The target is a putative gamma-glutamylcyclotransferase from a Rhodospirillales bacterium.

Target sequence: MGVTFFFYGTLTDPDVLASVVGRSVPAADRRRACLDGYRRVARDGASYPILVPDPAARVDGVLVSGLDARDRIRLQRFEGPDYWVDRLSVQGPGGRAVTACVFMPQPWVRGSAEPWDLATWRRRHKRRYIARLRAFGMCDPD

Starting minibinder: MEFSEEQIEQLRERFRKFRRLSRREQKRFLQSPEGRILFRKMFQFMQSGGFRKNPEIARDYSVLKRFILQ

Predicted complex (target, then binder):
Amino acid sequence: MGVTFFFYGTLTDPDVLASVVGRSVPAADRRRACLDGYRRVARDGASYPILVPDPAARVDGVLVSGLDARDRIRLQRFEGPDYWVDRLSVQGPGGRAVTACVFMPQPWVRGSAEPWDLATWRRRHKRRYIARLRAFGMCDPD
Amino acid sequence: MEFSEEQIEQLRERFRKFRRLSRREQKRFLQSPEGRILFRKMFQFMQSGGFRKNPEIARDYSVLKRFILQ
Repeated sequence: MGVTFFFYGTLTDPDVLASVVGRSVPAADRRRACLDGYRRVARDGASYPILVPDPAARVDGVLVSGLDARDRIRLQRFEGPDYWVDRLSVQGPGGRAVTACVFMPQPWVRGSAEPWDLATWRRRHKRRYIARLRAFGMCDPD
Repeated sequence: MEFSEEQIEQLRERFRKFRRLSRREQKRFLQSPEGRILFRKMFQFMQSGGFRKNPEIARDYSVLKRFILQ
């Protein structure tokens, strides 16, 4: 039985997700969603984002379903010790509430003042980011 | 797979050497075969669960990952 994650950063990109989990995730398993109560900012010194609590804000992202135990191990390995997994209520398709796993930054992780945006990241950073994932073995089998 | 105490100390020493480099030298090192080896070993260490006993190495991994994925 698979688990559902809400992604808000680079893993919302299908190519990044496929590289990390080691398989193509079908479009039917990836659905647009949003998470209330947070804003998305660039992590200080990085091209990728974190969430920061903000009661007035919301974050657009993607619900990914059908992730098995191997997928979860690869995701946890990829995210590393700067993130922990929370379970949050996310607004899914049709506004329906879905409980999903979310990678949240640990207390020592700092955000910058800069809002993070996927389209900008794809233009400026995606190619190099994926090349480095591969070159440094972050896509390699277990 | 568990890392031996000797392997753990080798990771610590290699990271200390990396930390002494200038920022330009750090960038160059991580793009070299030697830098790739250091990161791959730390990545394997993270997979082994060694970070639970050695949180400083987990922090070092996080520094390297952030530098690589800037």

All structures and binding effects here are computed, so they are plausible estimates rather than measurements.

Q: Binder Met46 and Ala58 touch target Pro81, while binder Leu69 sits among target Tyr48, Tyr129, Leu133 and Met138. Does Met46Leu+Ala58Leu+Leu69Phe enhance predicted binding?

A: No, predicted binding is about the same, so the start remains the working design. Phe69 and Leu58 keep their partners, while Leu46 only grazes target Arg77. These hydrophobic swaps seem tolerated together.

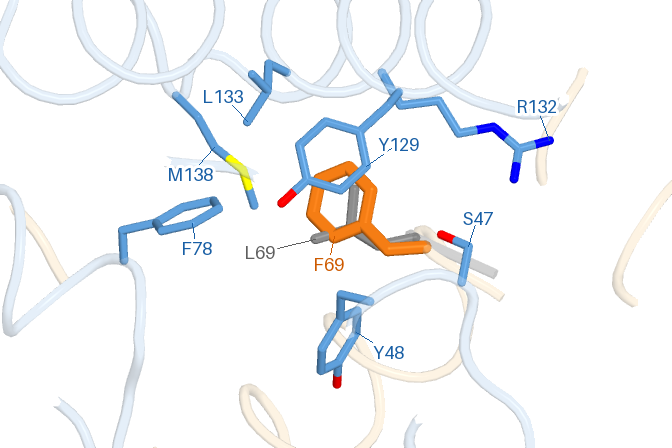
Leu69Phe near target Tyr48, Tyr129 and Met138, with the old side chain gray, the new one orange and target residues blue. Dashes in these pictures mark polar contacts in a single prediction; the discussion ignores those that don't recur across predictions.

Q: Binder Arg40 contacts target Ala135, Phe136 and Asp140, Ala58 meets target Pro81, and Arg66 lies against target Arg43. Does Arg40Phe+Ala58Val+Arg66Asn leave modelled binding unchanged?

A: No, modelled binding goes down, and the binder cannot be placed reliably. Removing Arg40's salt bridge to target Asp140 is one possible cause.

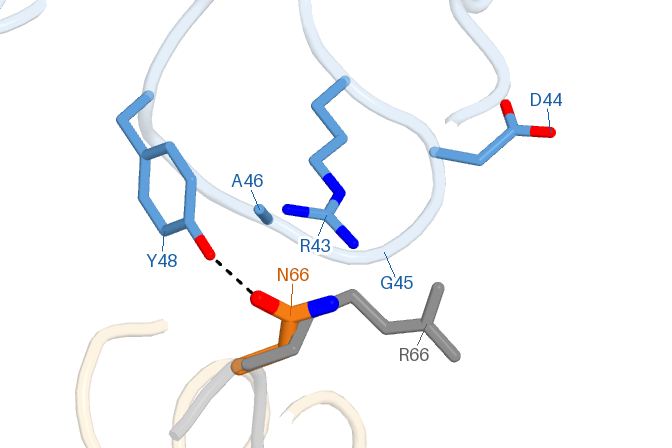
Arg66Asn near target Arg43 and Asp44.

Q: Binder Gln47 rests on target Arg77. Is Gln47Asp predicted to bind more poorly, as my colleague thinks?

A: No, it is predicted to bind far more strongly and becomes the working design. Asp47 adds a salt bridge to target Arg77, and binder Lys65 and Ile68 now reach target Met138. Both the negative charge and the shorter side chain may help.

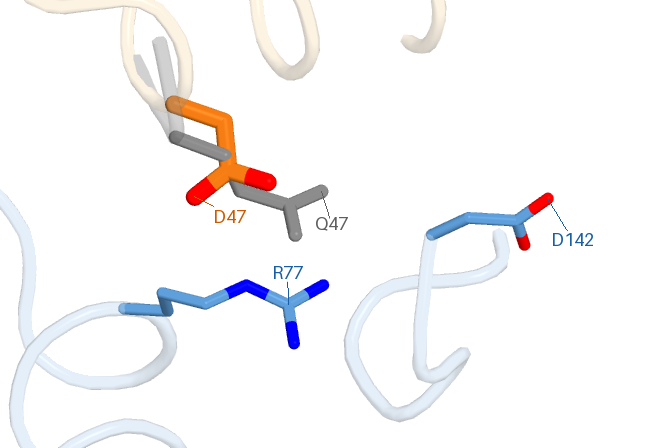
Gln47Asp with target Arg77 and Asp142.

Q: Binder Phe39 covers target Phe136 and Met138, Tyr61 touches target Pro81, and Ser62 hydrogen-bonds to target Asp82. Does Phe39Asp+Tyr61Arg+Ser62Val enhance computed binding?

A: No, computed binding falls sharply, with no dependable placement. Putting charges at hydrophobic contacts while removing a hydrogen-bonding group is probably costly.

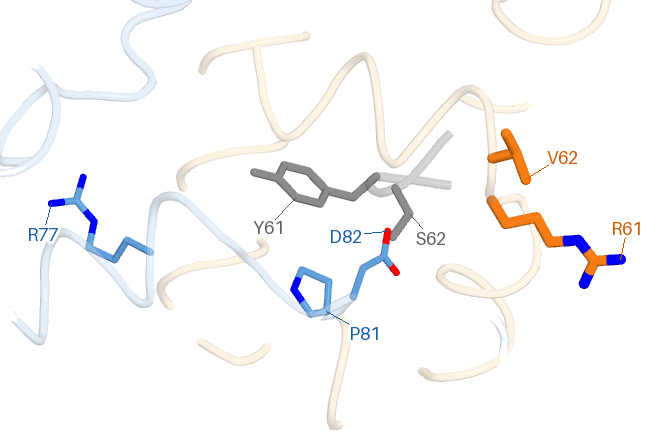
Tyr61Arg+Ser62Val overlaid on the earlier pose, near target Pro81 and Asp82.

Q: Binder Lys65 hydrogen-bonds to the backbone of target Phe78 and Glu79, Arg66 lines target Arg43 through Ala46, and Gln70's backbone bonds to target Arg128. Does Lys65Asp+Arg66Val+Gln70His leave predicted binding unchanged?

A: No, predicted binding drops. The binder shifts: Asp65 meets target Ala46 and Tyr48, Val66 disengages, and His70 brushes target Arg132. The lost hydrogen bonds may have held it in position.

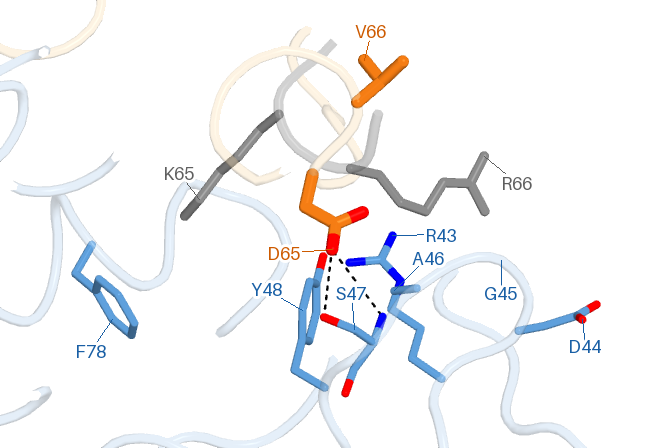
Lys65Asp+Arg66Val near target Arg43, Ala46, Tyr48 and Phe78.

Q: Binder Ile37, in helix 3, has no lasting target contact. My colleague expects Ile37Asp to bind more poorly; do you agree?

A: Yes, the prediction supports your colleague. Asp37 makes no lasting contact either, so the interface does not explain the loss.

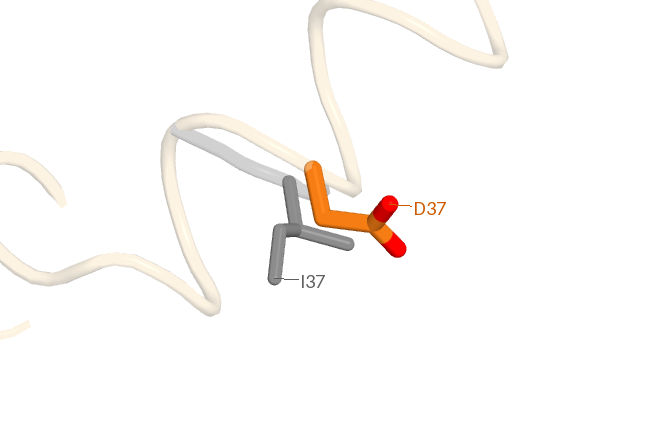
Ile37Asp, with no target residue close enough to draw.

Q: Binder Arg20 is off the interface, Met46 touches target Arg77, and Arg66 lines target Arg43 through Ala46. Does Arg20Lys+Met46Val+Arg66Gln enhance modelled binding?

A: No, it greatly reduces modelled binding. Lys20 and Val46 lack stable contacts, and Gln66 keeps only target Arg43 and Asp44. Shorter side chains at 46 and 66 may cover too little surface.

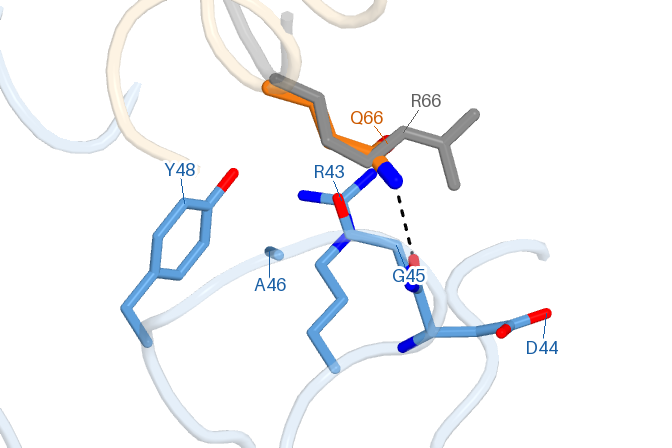
Arg66Gln beside target Arg43, Asp44, Gly45 and Ala46.

Q: Phe51, in a binder loop, leans on target Pro81. Does Phe51Tyr leave computed binding unchanged?

A: No, computed binding goes down steeply. Tyr51 loses target Pro81, which binder Met46 now touches. The added hydroxyl may be hard to accommodate there.

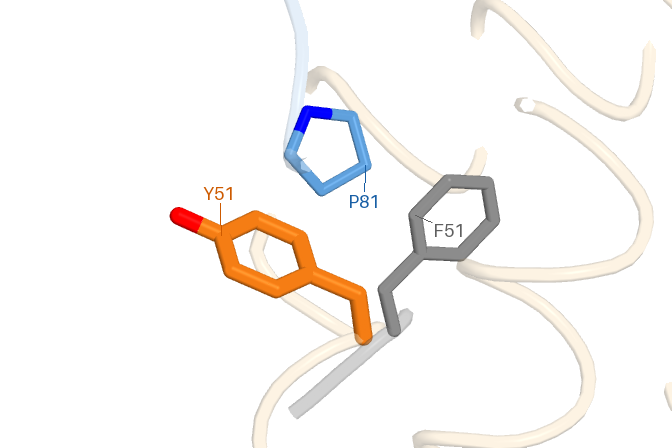
Phe51Tyr with target Pro81.

Q: Binder Phe15 is off the interface, Phe43 lies on target Arg77 and Met138, and Phe67 grazes target Arg132. Is my colleague right to expect poorer binding from Phe15Tyr+Phe43Lys+Phe67Leu?

A: No, predicted binding is stronger, and all three mutations join the working design. Lys43 retains target Met138 and hydrogen-bonds to target Asp140's backbone, while Tyr15 and Leu67 make no lasting contact. The new bond may help, though this round cannot separate the mutations.

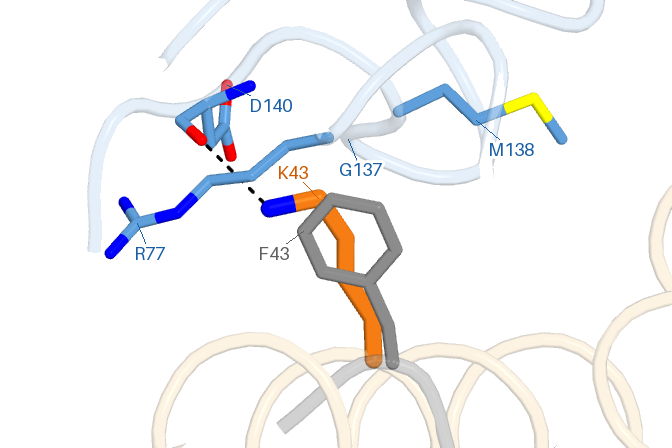
Phe43Lys with target Arg77, Met138 and Asp140.

Q: Binder Arg66 sits against target Arg43, which is also positive. Does Arg66Leu enhance predicted binding?

A: No, predicted binding is essentially unaltered, so Arg66 stays. Leu66 meets target Ala46 and Tyr48, but hydrogen bonds to target Ser47 and Gly45 disappear, perhaps cancelling any relief from repulsion.

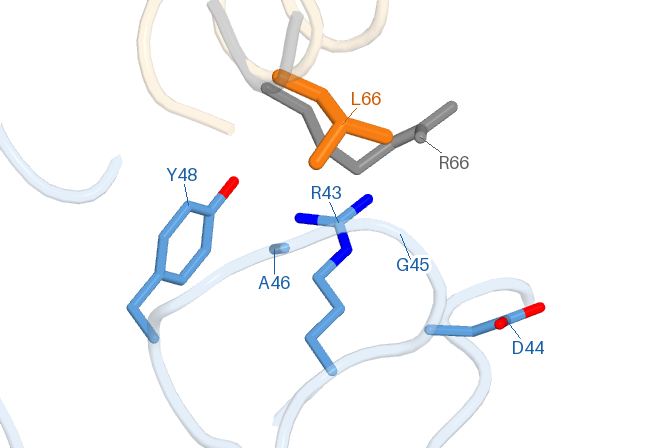
Arg66Leu near target Arg43, Ala46 and Tyr48.

Q: Binder Lys43 touches target Met138 and bonds to target Asp140's backbone. Does Lys43Met leave modelled binding unchanged?

A: No, modelled binding drops greatly. Met43 lies against target Gly137 and Met138 without that bond, and binder Asp47 loses its backbone bond to target Arg77. Lysine's amino group appears to supply something a hydrophobic chain cannot.

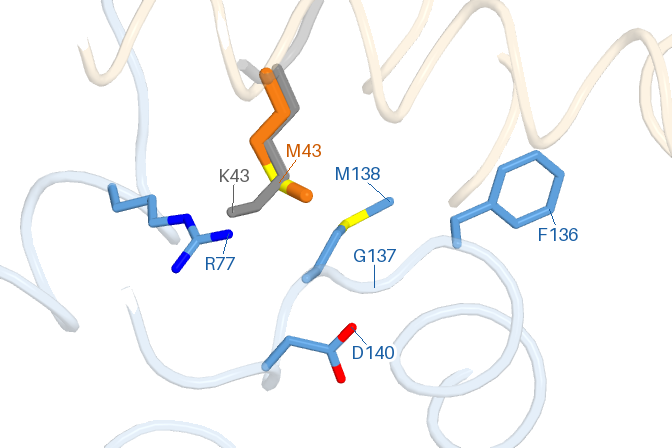
Lys43Met with target Gly137, Met138 and Asp140.

Q: Binder Gln31 brushes target Arg132, while Arg24 and Ile37 lack stable contacts. Would Arg24Glu+Gln31Asp+Ile37Asp bind more poorly, as my colleague predicts?

A: No, computed binding is comparable, and the working design stands. Only Asp31 engages, forming a salt bridge with target Arg132. That may offset the cost Ile37Asp showed alone.

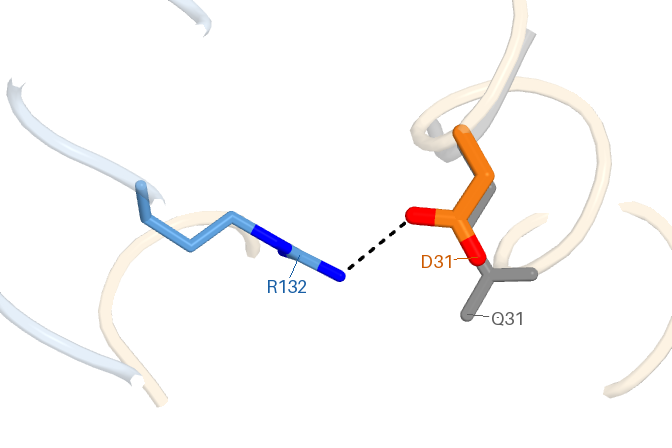
Gln31Asp with target Arg132.

Q: Binder Met42 has no lasting contact, Ser62 bonds to target Asp82, and Arg66 touches target Arg43. Does Met42Leu+Ser62Gly+Arg66Leu enhance predicted binding?

A: No, predicted binding is much weaker. Gly62 scarcely reaches target Asp82, while Leu66 meets target Arg43, Ala46 and Tyr48. Arg66Leu alone was neutral, so suspicion falls on glycine, which lacks serine's hydroxyl and can loosen helices, although Met42Leu may contribute.

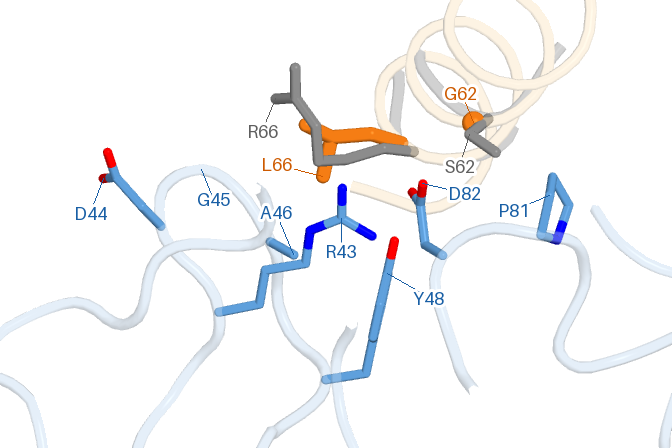
Ser62Gly+Arg66Leu near target Arg43, Tyr48 and Asp82.

Q: Binder Asp47 pairs with target Arg77, Arg59 has no stable partner, and Arg66 adjoins target Arg43. Does Asp47Asn+Arg59Thr+Arg66Glu leave computed binding unchanged?

A: No, computed binding goes down. Asn47 trades its salt bridge for a hydrogen bond to target Asp142. Glu66 pairs with target Arg43 but approaches target Asp82, where repulsion may undo the gain.

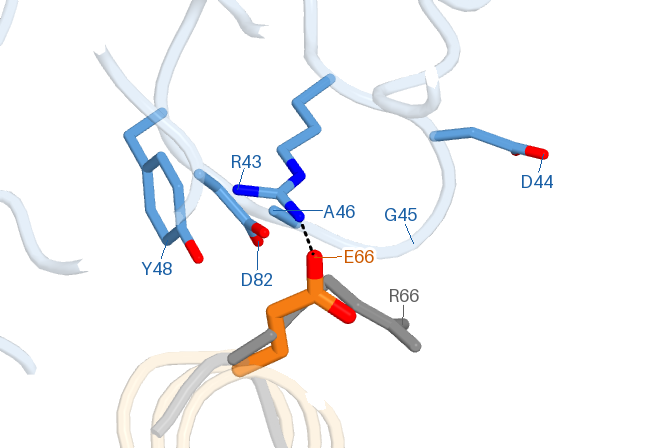
Arg66Glu with target Arg43 and Asp82.

Q: Binder Arg59 has no stable partner, Arg66 touches target Arg43, and Leu69 nestles among target Tyr48, Tyr129, Leu133 and Met138. My colleague expects poorer binding from Arg59Lys+Arg66Met+Leu69Val; what is your opinion?

A: The prediction agrees with your colleague. Met66 touches target Arg43 and Ala46, while Val69 loses target Leu133 and the bond to target Ser47. Valine may be too short for this pocket.

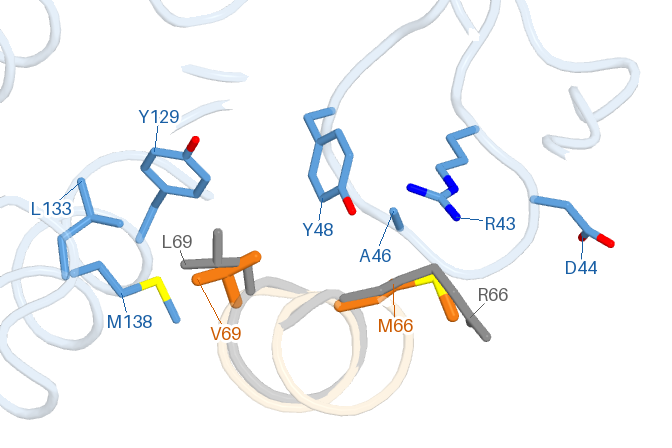
Arg66Met+Leu69Val near target Arg43, Tyr48, Tyr129 and Leu133.

Q: Binder Asp47 holds target Arg77 through packing, a backbone hydrogen bond and a salt bridge. Does Asp47Asn alone enhance modelled binding?

A: No, modelled binding is about the same, so Asp47 stays. Asn47 still touches target Arg77, and its bond to target Asp142 may compensate. The earlier loss with Asp47Asn+Arg59Thr+Arg66Glu therefore probably involved the other mutations.

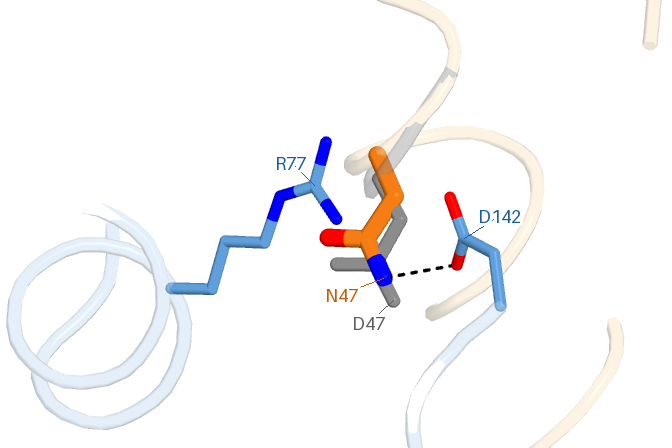
Asp47Asn with target Arg77 and Asp142.

Q: Binder Phe39 spans target Phe136 and Met138. Does Phe39Ile leave predicted binding unchanged?

A: No, predicted binding falls sharply. Ile39 reaches only target Phe136, and binder Lys43 switches its bond from target Asp140 to Gly137. The broad ring seems necessary to cover this patch.

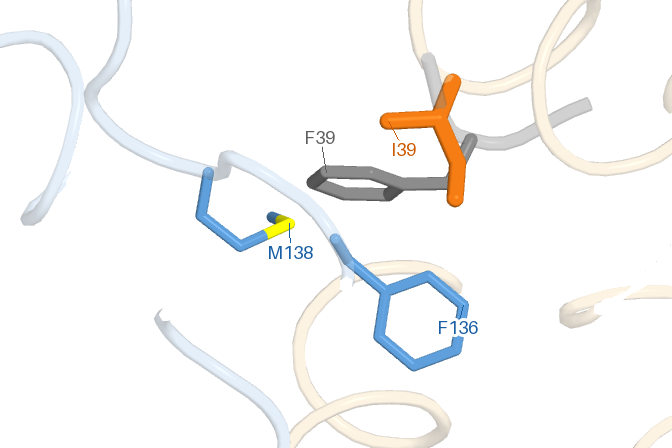
Phe39Ile with target Phe136 and Met138.

Q: Binder Arg59 lacks a lasting contact, Arg66 meets target Arg43, and Ile68 rests on target Arg132, Phe136 and Met138. Is Arg59Asn+Arg66Lys+Ile68Glu predicted to bind more poorly, as my colleague thinks?

A: Yes, predicted binding is far poorer, and no reliable arrangement emerges. Placing Glu68's charge on a largely hydrophobic patch is a likely cause, though it was not tested alone.

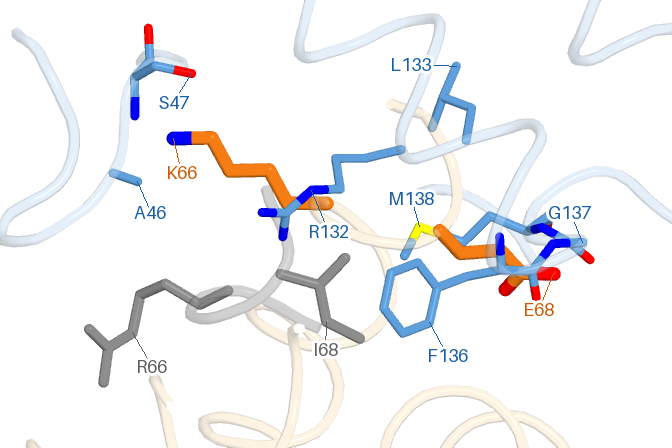
Arg66Lys+Ile68Glu overlaid on the earlier pose, near target Arg132, Phe136 and Met138.

Q: Binder Arg36 lies along target Ala135 and Phe136, while binder Ala58 and Tyr61 touch target Pro81. Does Arg36Ile+Ala58Trp+Tyr61Ile enhance computed binding?

A: No, it greatly reduces computed binding. Ile36 keeps only target Phe136, Trp58 merely skims target Pro81, and Ile61 disengages. Poorer packing at both patches may be responsible.

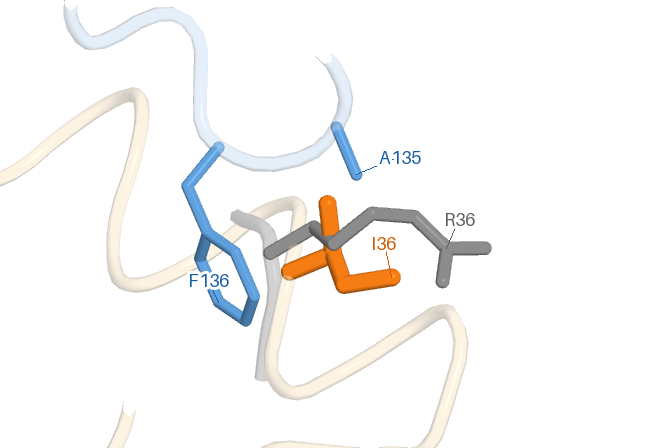
Arg36Ile with target Ala135 and Phe136.

The best design carries Phe15Tyr+Phe43Lys+Gln47Asp+Phe67Leu. Its interface is confidently modelled, and it is predicted to bind far better than the start.

Final sequence: MEFSEEQIEQLRERYRKFRRLSRREQKRFLQSPEGRILFRKMKQFMDSGGFRKNPEIARDYSVLKRLILQ

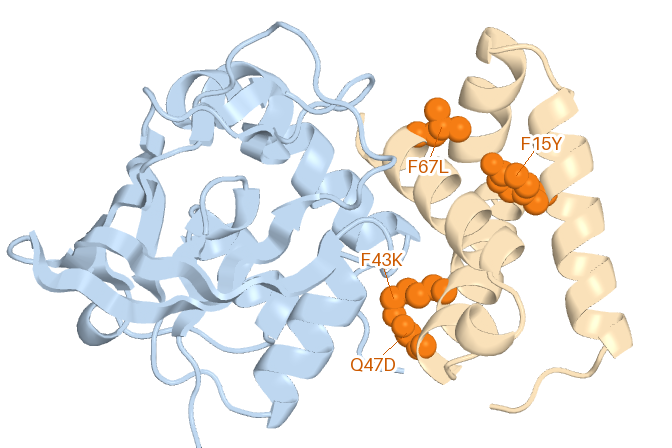
The final complex, with the target pale blue, the binder pale orange and the mutated side chains as orange spheres.

The predictions favor a binder whose helices 3 and 4 cover the target's hydrophobic surface and add polar contacts around it. That means aromatic Phe39 and hydrophobic Ile68 against target Phe136 and Met138, and leucine, or possibly phenylalanine, at binder position 69 beside target Tyr48 and Leu133. They also favor binder Phe51 and probably Tyr61 near target Pro81. The best-supported polar choices are aspartate or asparagine at binder position 47, facing target Arg77, and binder Lys43, reaching target Asp140's backbone. Binder Arg36, Arg40, Ser62 and Lys65 look worth keeping, though they were only changed in combinations, while position 66 accepts arginine or leucine.

In the binder, the predictions disfavor isoleucine at 39, methionine at 43, tyrosine at 51 and, on its own, aspartate at 37. Less directly, they argue against acidic residues at 39, 65 or 68, glycine at 62 and a shorter side chain at 69.